# Mutating a minibinder against acetolactate synthase

The target was acetolactate synthase, and the starting design was a helical minibinder of 82 residues. Every structure and binding outcome described here was computed, and nothing was measured.

Target sequence: MPHLEAVHTSTRPDVWASNAAPCPVLFRIQAEADADVVCRVLNLFALQQLMPQRVESIRNGDTVRIEILSHEQSWHRAQVIGEKLRNLVSVFDLQVQPAHAAKTAEFADIAIRHC

Starting binder: GLSPSEQFIAILEEYVRSPDKSAEAQERVYLAAVRAGLANNPGAPDDQEADERMLDDISRMMNALAEGRPDEAIALGREFVQ

The two are predicted to dock like this:
Amino acid sequence: MPHLEAVHTSTRPDVWASNAAPCPVLFRIQAEADADVVCRVLNLFALQQLMPQRVESIRNGDTVRIEILSHEQSWHRAQVIGEKLRNLVSVFDLQVQPAHAAKTAEFADIAIRHC
Amino acid sequence: GLSPSEQFIAILEEYVRSPDKSAEAQERVYLAAVRAGLANNPGAPDDQEADERMLDDISRMMNALAEGRPDEAIALGREFVQ
């Protein structure tokens, strides 16, 4: 039995595993204010079967800033979601940050860390 | 400029040669791999199985780095972007 797909014997969580612990994440998105851009952003979360804890959209003329707080994905899954968001048409900026249990975006700014 | 795959390989090889093995350096390698994987297969937004396969491949490479097998990690990285 020398070729058991034996579990590697690390005693600490495998940070890179696809099933890593959930991490609260704040997504900050800047996009052109196309009529459907907010819908396209939210649809990506829906396709990932994620219901964000908070969504905010603020239009400033021809641009929109969208902030999404989502708690139910791992940090590394959040990075994949972020790169998919960055690839959406009309999205021109994206920041993905760990968030402590922030009730507002300003608390998230103060408490940015990896989970 | 460099393609996302070329950027990823450059970042991976520099990480292996560098004494900096901080979590931040590891995350930079990881993010470069994600960007390369999505650029090669921009895919449907809802293809979670492809995402999981990509993440499993990246995880094997990152685990090889963490376990002190840099030559295996580089080989896995090059295979990942072929």
């Amino acid at each position: 039995m020398p070729h058991l797909e034996a579990v590697h014997t690390s005693t600490r969580p495998d940070v890179w595993a696809s099933n890593a612990a959930p991490c609260p994440v704040l997504f900050r998105i800047q996009a052109e204010a196309d009529a459907d851009v907010v819908c396209r952003v939210l649809n990506l979360f829906a396709l990932q079967q994620l219901m964000p804890q908070r969504v905010e959209s603020i239009r400033n003329g021809d641009t929109v800033r969208i902030e999404i707080l989502s708690h139910e994905q791992s940090w590394h899954r959040a990075q994949v979601i972020g790169e998919k968001l960055r690839n959406l048409v009309s999205v021109f900026d994206l920041q993905v940050q760990p968030a402590h249990a922030a009730k507002t975006a300003e608390f998230a700014d103060i408490a940015i860390r990896h989970c | 400029g460099l393609s996302p795959s070329e950027q990823f390989i450059a970042i991976l090889e520099e990480y292996v040669r560098s004494p900096d093995k901080s979590a931040e350096a590891q995350e930079r390698v990881y993010l470069a791999a994600v960007r390369a994987g999505l650029a090669n297969n921009p895919g449907a937004p809802d293809d979670q199985e492809a995402d999981e396969r990509m993440l499993d491949d990246i995880s094997r490479m990152m685990n090889a780095l963490a376990e002190g097998r840099p030559d295996e990690a580089i080989a896995l990285g090059r295979e990942f972007v072929q």

The binder's second helix lay against a target helix running through Trp75, His76, Gln79, Val80, Glu83 and Lys84. From the binder's side, Glu27 and Tyr30 made hydrogen bonds near one end, Leu31, Val34 and Leu38 packed further along, and Arg35 formed a salt bridge with target Glu83.

In the binder's third helix, Pro45 and Asp46 met target Leu47, Gln48 and Lys84. Its fourth helix paired Asp51 with target Lys84, set Met54 and Leu55 against target Val80, and brought Ser59 and Met62 up to target Trp16.

Each trial made one mutation in the baseline, meaning the best design so far.

## Trial 1: Arg69Asn

Binder Arg69 sat in a loop and had no lasting contact with the target. Built from the baseline, the Arg69Asn variant was predicted to be neither a stronger nor a weaker binder.

The asparagine did not engage the target either, which probably explains why losing the charge mattered little. Elsewhere, binder Leu55 picked up target Ser18, and binder Ser59 lost its hydrogen bond to the backbone of target Trp16. The mutation was not kept.

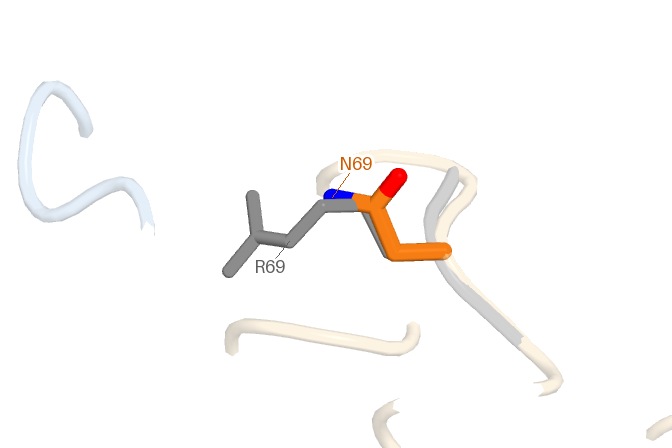
Arg69Asn, with the old binder overlaid on the new pose, the old side chain gray and the new one orange; target residues, blue in other close-ups, are too distant to appear. Throughout, dashed lines are the polar contacts of just the one model drawn; only those that persist from model to model count as bonds in the text.

## Trial 2: Arg35Phe

Binder Arg35, in helix 2, rested against target Glu83 and paired with its negative charge, while also lying near the positive target Arg86. Compared with the baseline, Arg35Phe was predicted to reduce affinity sharply.

The variant could not be placed reliably on the target, so its contacts are unknown. A rigid, nonpolar ring cannot form a salt bridge and may have been hard to fit beside a carboxylate. The arginine stayed.

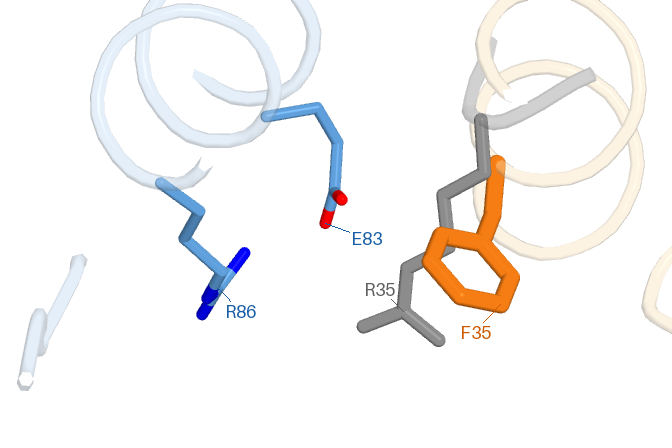
Arg35Phe beside target Glu83 and Arg86.

## Trial 3: Arg35Leu

Arg35Leu replaced the same partner of target Glu83 with a smaller, branched hydrocarbon. The sequence containing it was modelled as binding far more loosely.

Again, no trustworthy arrangement of the complex emerged. Leucine has no ring, so the missing charge looked like a more general explanation than aromatic bulk. The baseline was unchanged.

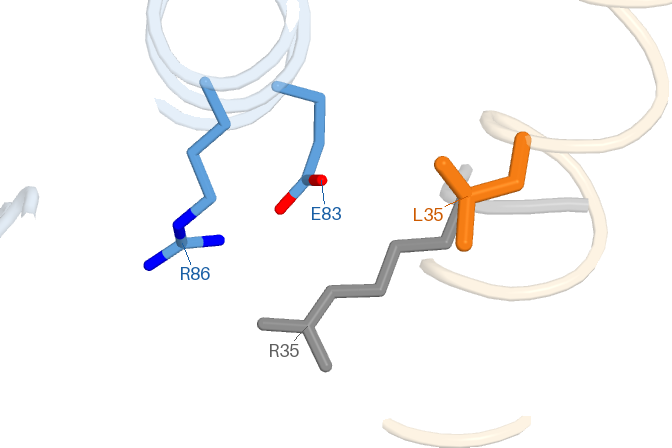
Arg35Leu with target Glu83 and Arg86.

## Trial 4: Arg35Met

Arg35Met put in a flexible, uncharged side chain resembling the arginine stalk that lay against target Glu83. The calculation suggested poorer binding.

Methionine still packed against Glu83, but the salt bridge was gone. Packing alone apparently could not make up for it, even with the like-charge encounter with target Arg86 removed. The mutation was dropped.

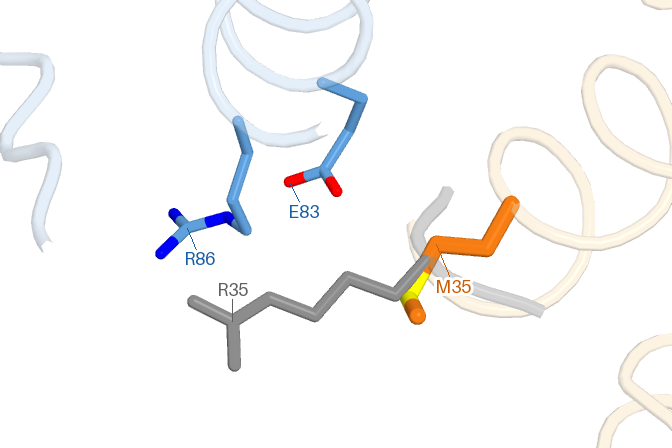
Arg35Met next to target Glu83 and Arg86.

## Trial 5: Arg35Val

Arg35Val exchanged the binder's long reach to target Glu83 for a short, branched side chain. This variant was predicted to be a weaker binder than the baseline.

Valine kept contact with Glu83, and binder Leu55 gained packing against target Ser18. As with methionine, the lost charge pair was the likely cost, and the starting design remained the baseline.

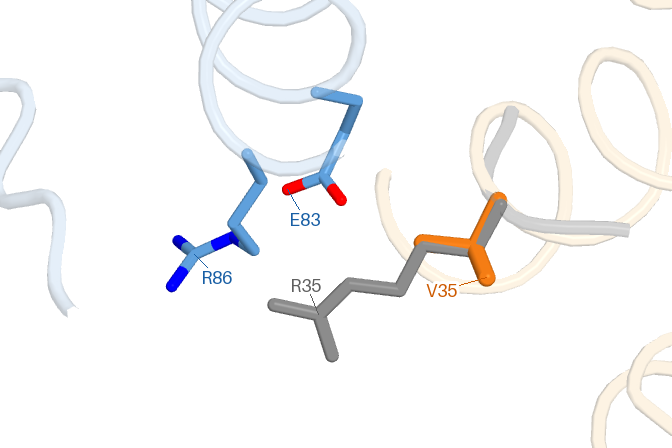
Arg35Val near target Glu83 and Arg86.

## Trial 6: Arg35Tyr

Arg35Tyr offered target Glu83 a hydroxyl-bearing ring in place of its salt-bridge partner. The mutation was predicted to lower affinity.

The tyrosine only grazed Glu83, and binder Leu31 lost its packing there. A new hydrogen bond from binder Gln48 to the backbone of target Gln48 seemingly did not compensate, and the variant was set aside.

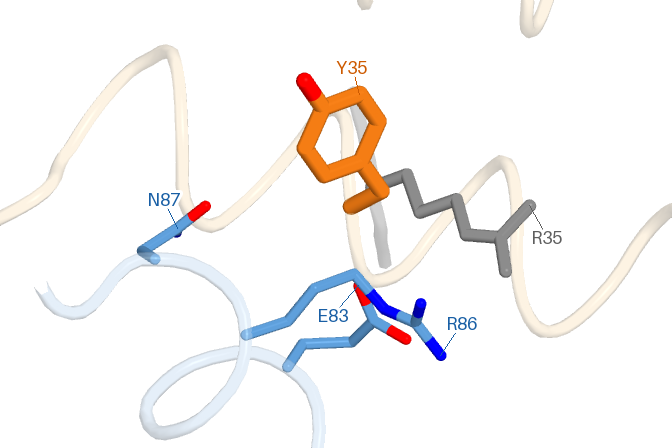
Arg35Tyr with target Glu83, Arg86 and Asn87.

## Trial 7: Arg35Glu

Arg35Glu reversed the binder charge that had paired with target Glu83. In the model, this sequence bound more loosely.

The new carboxylate sat near that of Glu83 and probably repelled it. Binder Leu31 came off Glu83, while binder Glu27 and Tyr30 lost hydrogen bonds to target Trp75 and the His76 backbone, respectively. Binder Gln48 again bonded to the target backbone.

Arg35 was retained. The loss of its positive charge fits every result at this position, though the contacts do not explain why phenylalanine and leucine fared worse than outright reversal.

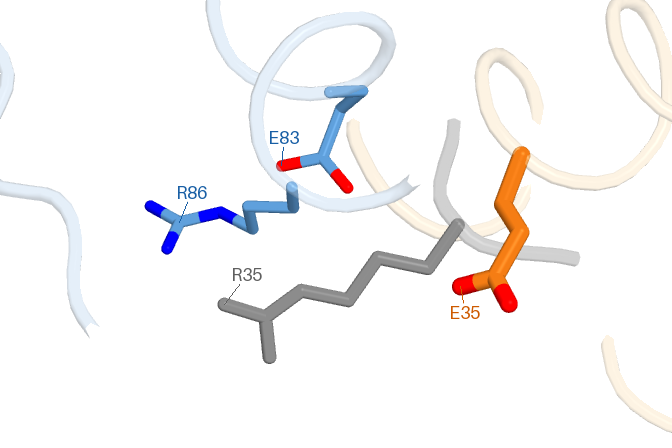
Arg35Glu alongside target Glu83 and Arg86.

## Trial 8: Val34Arg

Binder Val34, in helix 2, nestled against target Val80 and Glu83. Val34Arg made it long and positively charged, and the prediction pointed to poorer binding.

The arginine formed a salt bridge with Glu83 and both touched and hydrogen-bonded to target Gln79, but it left Val80. Binder Tyr30 lost its packing on Gln79 and its bond to the target His76 backbone, and binder Glu27 lost its bond to target Trp75. The new polar contacts appeared to be worth less than the close fit they displaced, so valine stayed.

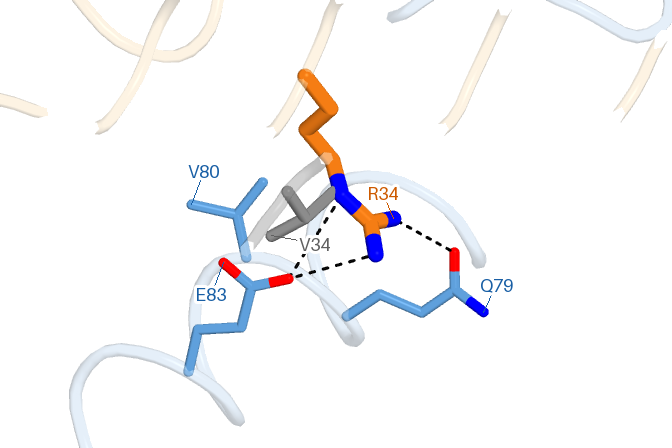
Val34Arg among target Gln79, Val80 and Glu83.

## Trial 9: Tyr30Phe

Binder Tyr30, in helix 2, lay against target Trp16, His76 and Gln79 and hydrogen-bonded to the His76 backbone. Tyr30Phe removed only its hydroxyl. Set against the baseline, the variant was predicted to be the stronger binder.

Phenylalanine kept the same packing partners without the hydrogen bond. A hydroxyl must shed water to enter an interface, and here its bond may not have repaid that cost. Tyr30Phe became part of the baseline.

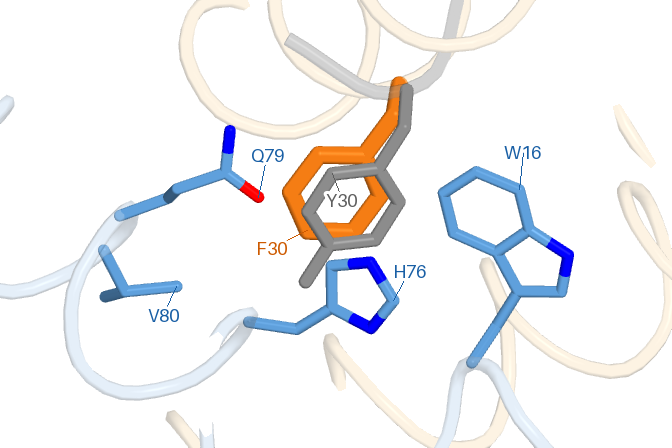
Tyr30Phe with target Trp16, His76, Gln79 and Val80.

## Trial 10: Leu55Ala

In the new baseline, binder Leu55 reached from helix 4 to target Ser18 and Val80. Leu55Ala, which trimmed it to a methyl group, was predicted to reduce affinity.

Alanine merely brushed target Trp16 and Ser18 and no longer reached Val80. The loss of hydrophobic packing was the likely cause, and leucine was retained.

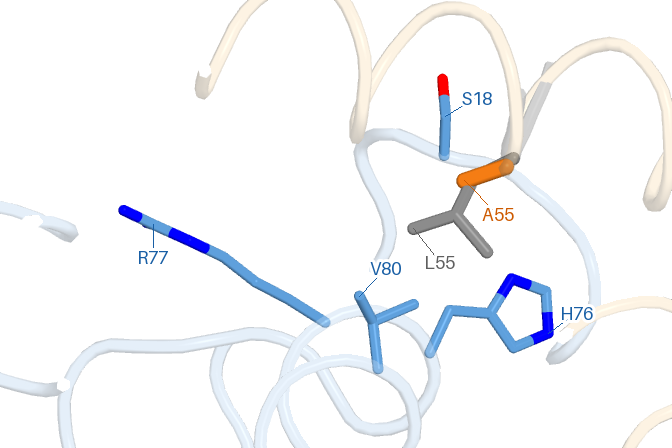
Leu55Ala near target Ser18, His76, Arg77 and Val80.

## Trial 11: Val34Tyr

Val34Tyr placed a large aromatic side chain where the binder's valine met target Val80 and Glu83. The resulting sequence was computed to bind less tightly.

Tyrosine touched both residues and target Lys84 as well, but the binder shifted. Its Phe30 traded target Gln79 for Val80 and its Glu27 gained contacts, while its Leu38 and Pro45 let go of Lys84. Together with Val34Arg, this suggested that position 34 had little room for a large residue. The mutation was not carried forward.

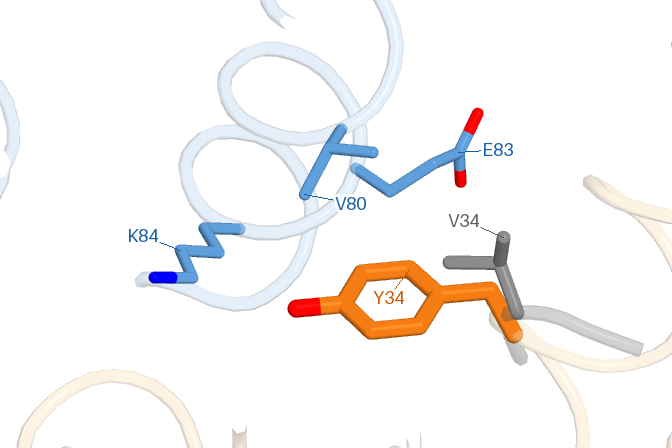
Val34Tyr beside target Val80, Glu83 and Lys84.

## Trial 12: Leu38Val

Binder Leu38, in helix 2, leaned on target Glu83 and Lys84. Leu38Val shortened it by a carbon, and the calculation suggested essentially unchanged binding.

Valine held on to both partners, and binder Pro45 gained contact with target Leu47. A smaller hydrophobic residue seemed adequate here, but without a clear gain the baseline kept leucine.

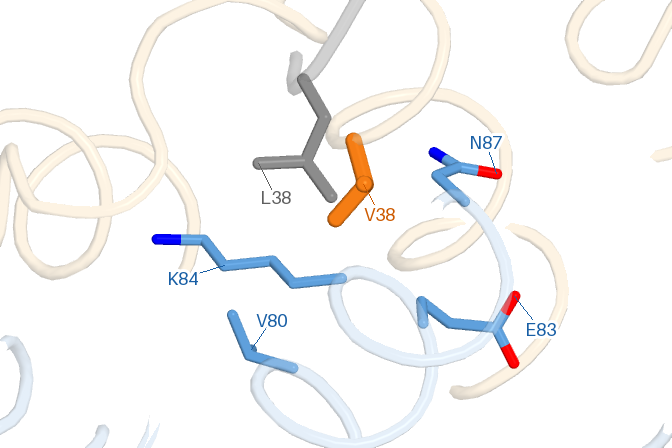
Leu38Val with target Val80, Glu83, Lys84 and Asn87.

## Trial 13: Pro45Gln

In the baseline, binder Pro45 in helix 3 engaged target Lys84 through a backbone hydrogen bond. Pro45Gln swapped its compact ring for a longer polar side chain. The variant came out as the stronger binder in the prediction.

Glutamine preserved the backbone bond and added packing against target Leu44 and Lys84. Binder Leu55 also reached target Arg77, although binder Gln48 lost its bond to the backbone of target Leu47. The added reach probably helped, perhaps along with a less constrained backbone. Pro45Gln joined Tyr30Phe in the baseline.

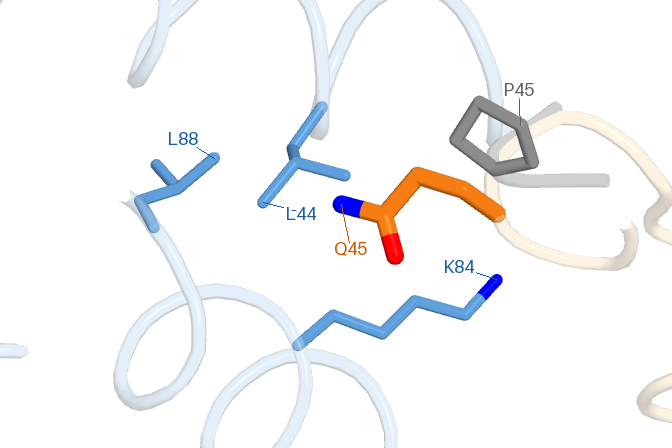
Pro45Gln among target Leu44, Lys84 and Leu88.

## Trial 14: Ala66Gln

Binder Ala66, in helix 4, made no consistent contact with the target. Lengthening it through Ala66Gln was predicted to leave affinity about where it was.

The glutamine reached target Trp16, but a peripheral contact from a flexible polar side chain may gain little more than it costs in lost motion. Alanine stayed.

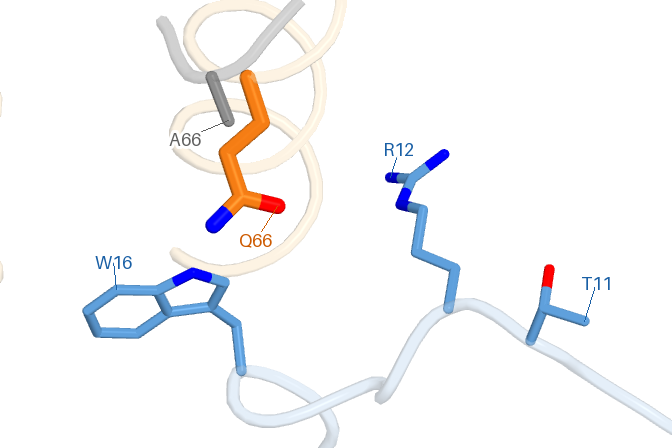
Ala66Gln near target Thr11, Arg12 and Trp16.

## Trial 15: Glu67Asn

Binder Glu67, also in helix 4, just skimmed target Thr11. Glu67Asn made it shorter and neutral, and this sequence was modelled as binding about as tightly as the baseline.

Asparagine had no stable target partner, and binder Leu55 lost touch with target Ser18. Neither lost contact appeared to contribute much. The baseline stood.

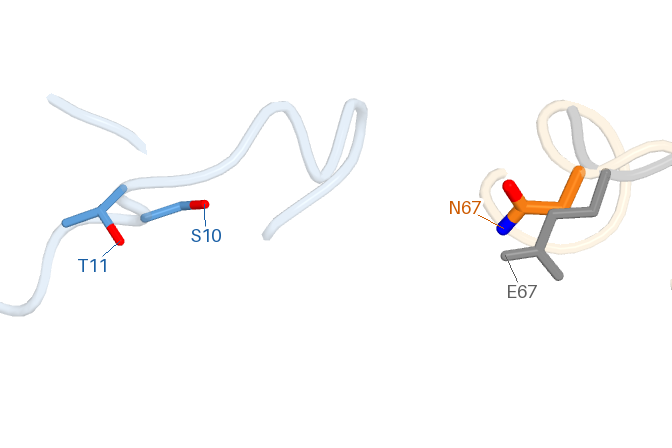
Glu67Asn with target Ser10 and Thr11.

## Trial 16: Asp46Thr

Binder Asp46, in helix 3, held a charged side chain against the nonpolar target Leu47. Asp46Thr replaced it with a neutral one bearing a methyl group. The computation suggested better binding.

Threonine still packed against Leu47, and the binder settled into a different position. Binder Gln45 gained a hydrogen bond to target Asn87, binder Gln48 gained one to target Gln48, and binder Asp51 exchanged its bond to target Gln48 for a salt bridge with target Arg77. Binder Met54 and Leu55 left target Val80 and Ser18, respectively.

Threonine is plausibly a better neighbour for leucine, though that effect cannot be separated from the new polar contacts. The mutation was kept.

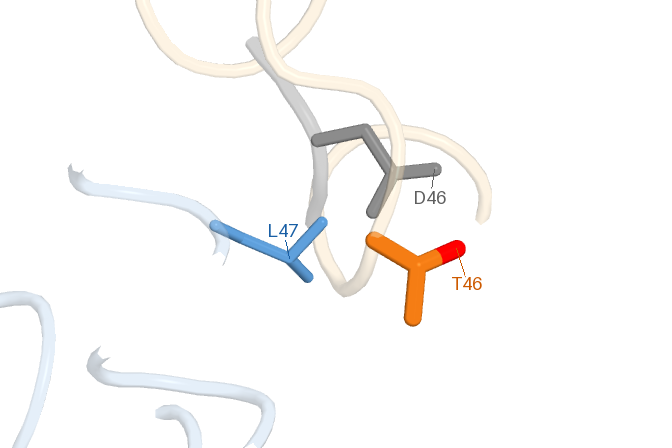
Asp46Thr beside target Leu47.

## The resulting design

The best design combined Tyr30Phe, Pro45Gln and Asp46Thr. It was predicted to bind far better than the starting design, and its interface was modelled with confidence.

Final binder: GLSPSEQFIAILEEYVRSPDKSAEAQERVFLAAVRAGLANNPGAQTDQEADERMLDDISRMMNALAEGRPDEAIALGREFVQ

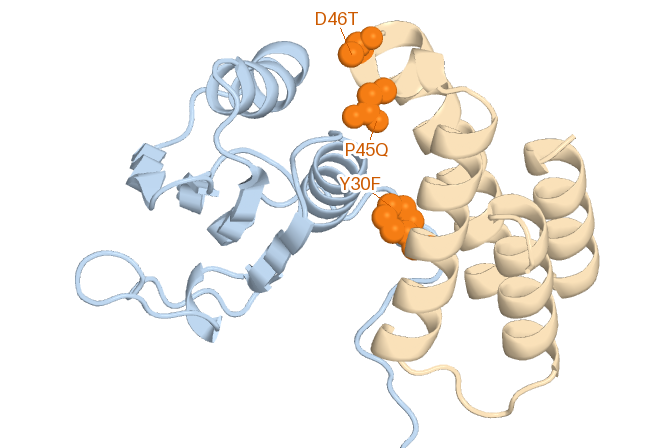
The final complex, with the target pale blue, the binder pale orange and the side chains that differ from the start shown as orange spheres.

## What this target wants from a binder

Along binder helix 2, the predictions favor close nonpolar packing beside a well-placed charge. That means phenylalanine at 30 against target Trp16, His76, Gln79 and Val80, a compact valine at 34, leucine or valine at 38, and arginine at 35 to pair with target Glu83.

In binder helix 3, they favor glutamine at 45, reaching target Lys84 and Asn87, and neutral threonine at 46 against target Leu47. Binder Glu27, Leu31, Ala44, Gln48, Asp51 and Met62 completed the interface, with Asp51 bridging target Arg77 and Lys84, but alternatives there went untested.

The predictions argue against replacing binder Arg35, enlarging Val34 or cutting Leu55 down to alanine, although Leu55 was no longer among the final design's contacts. The mutations at the outlying binder positions 66, 67 and 69 made little predicted difference.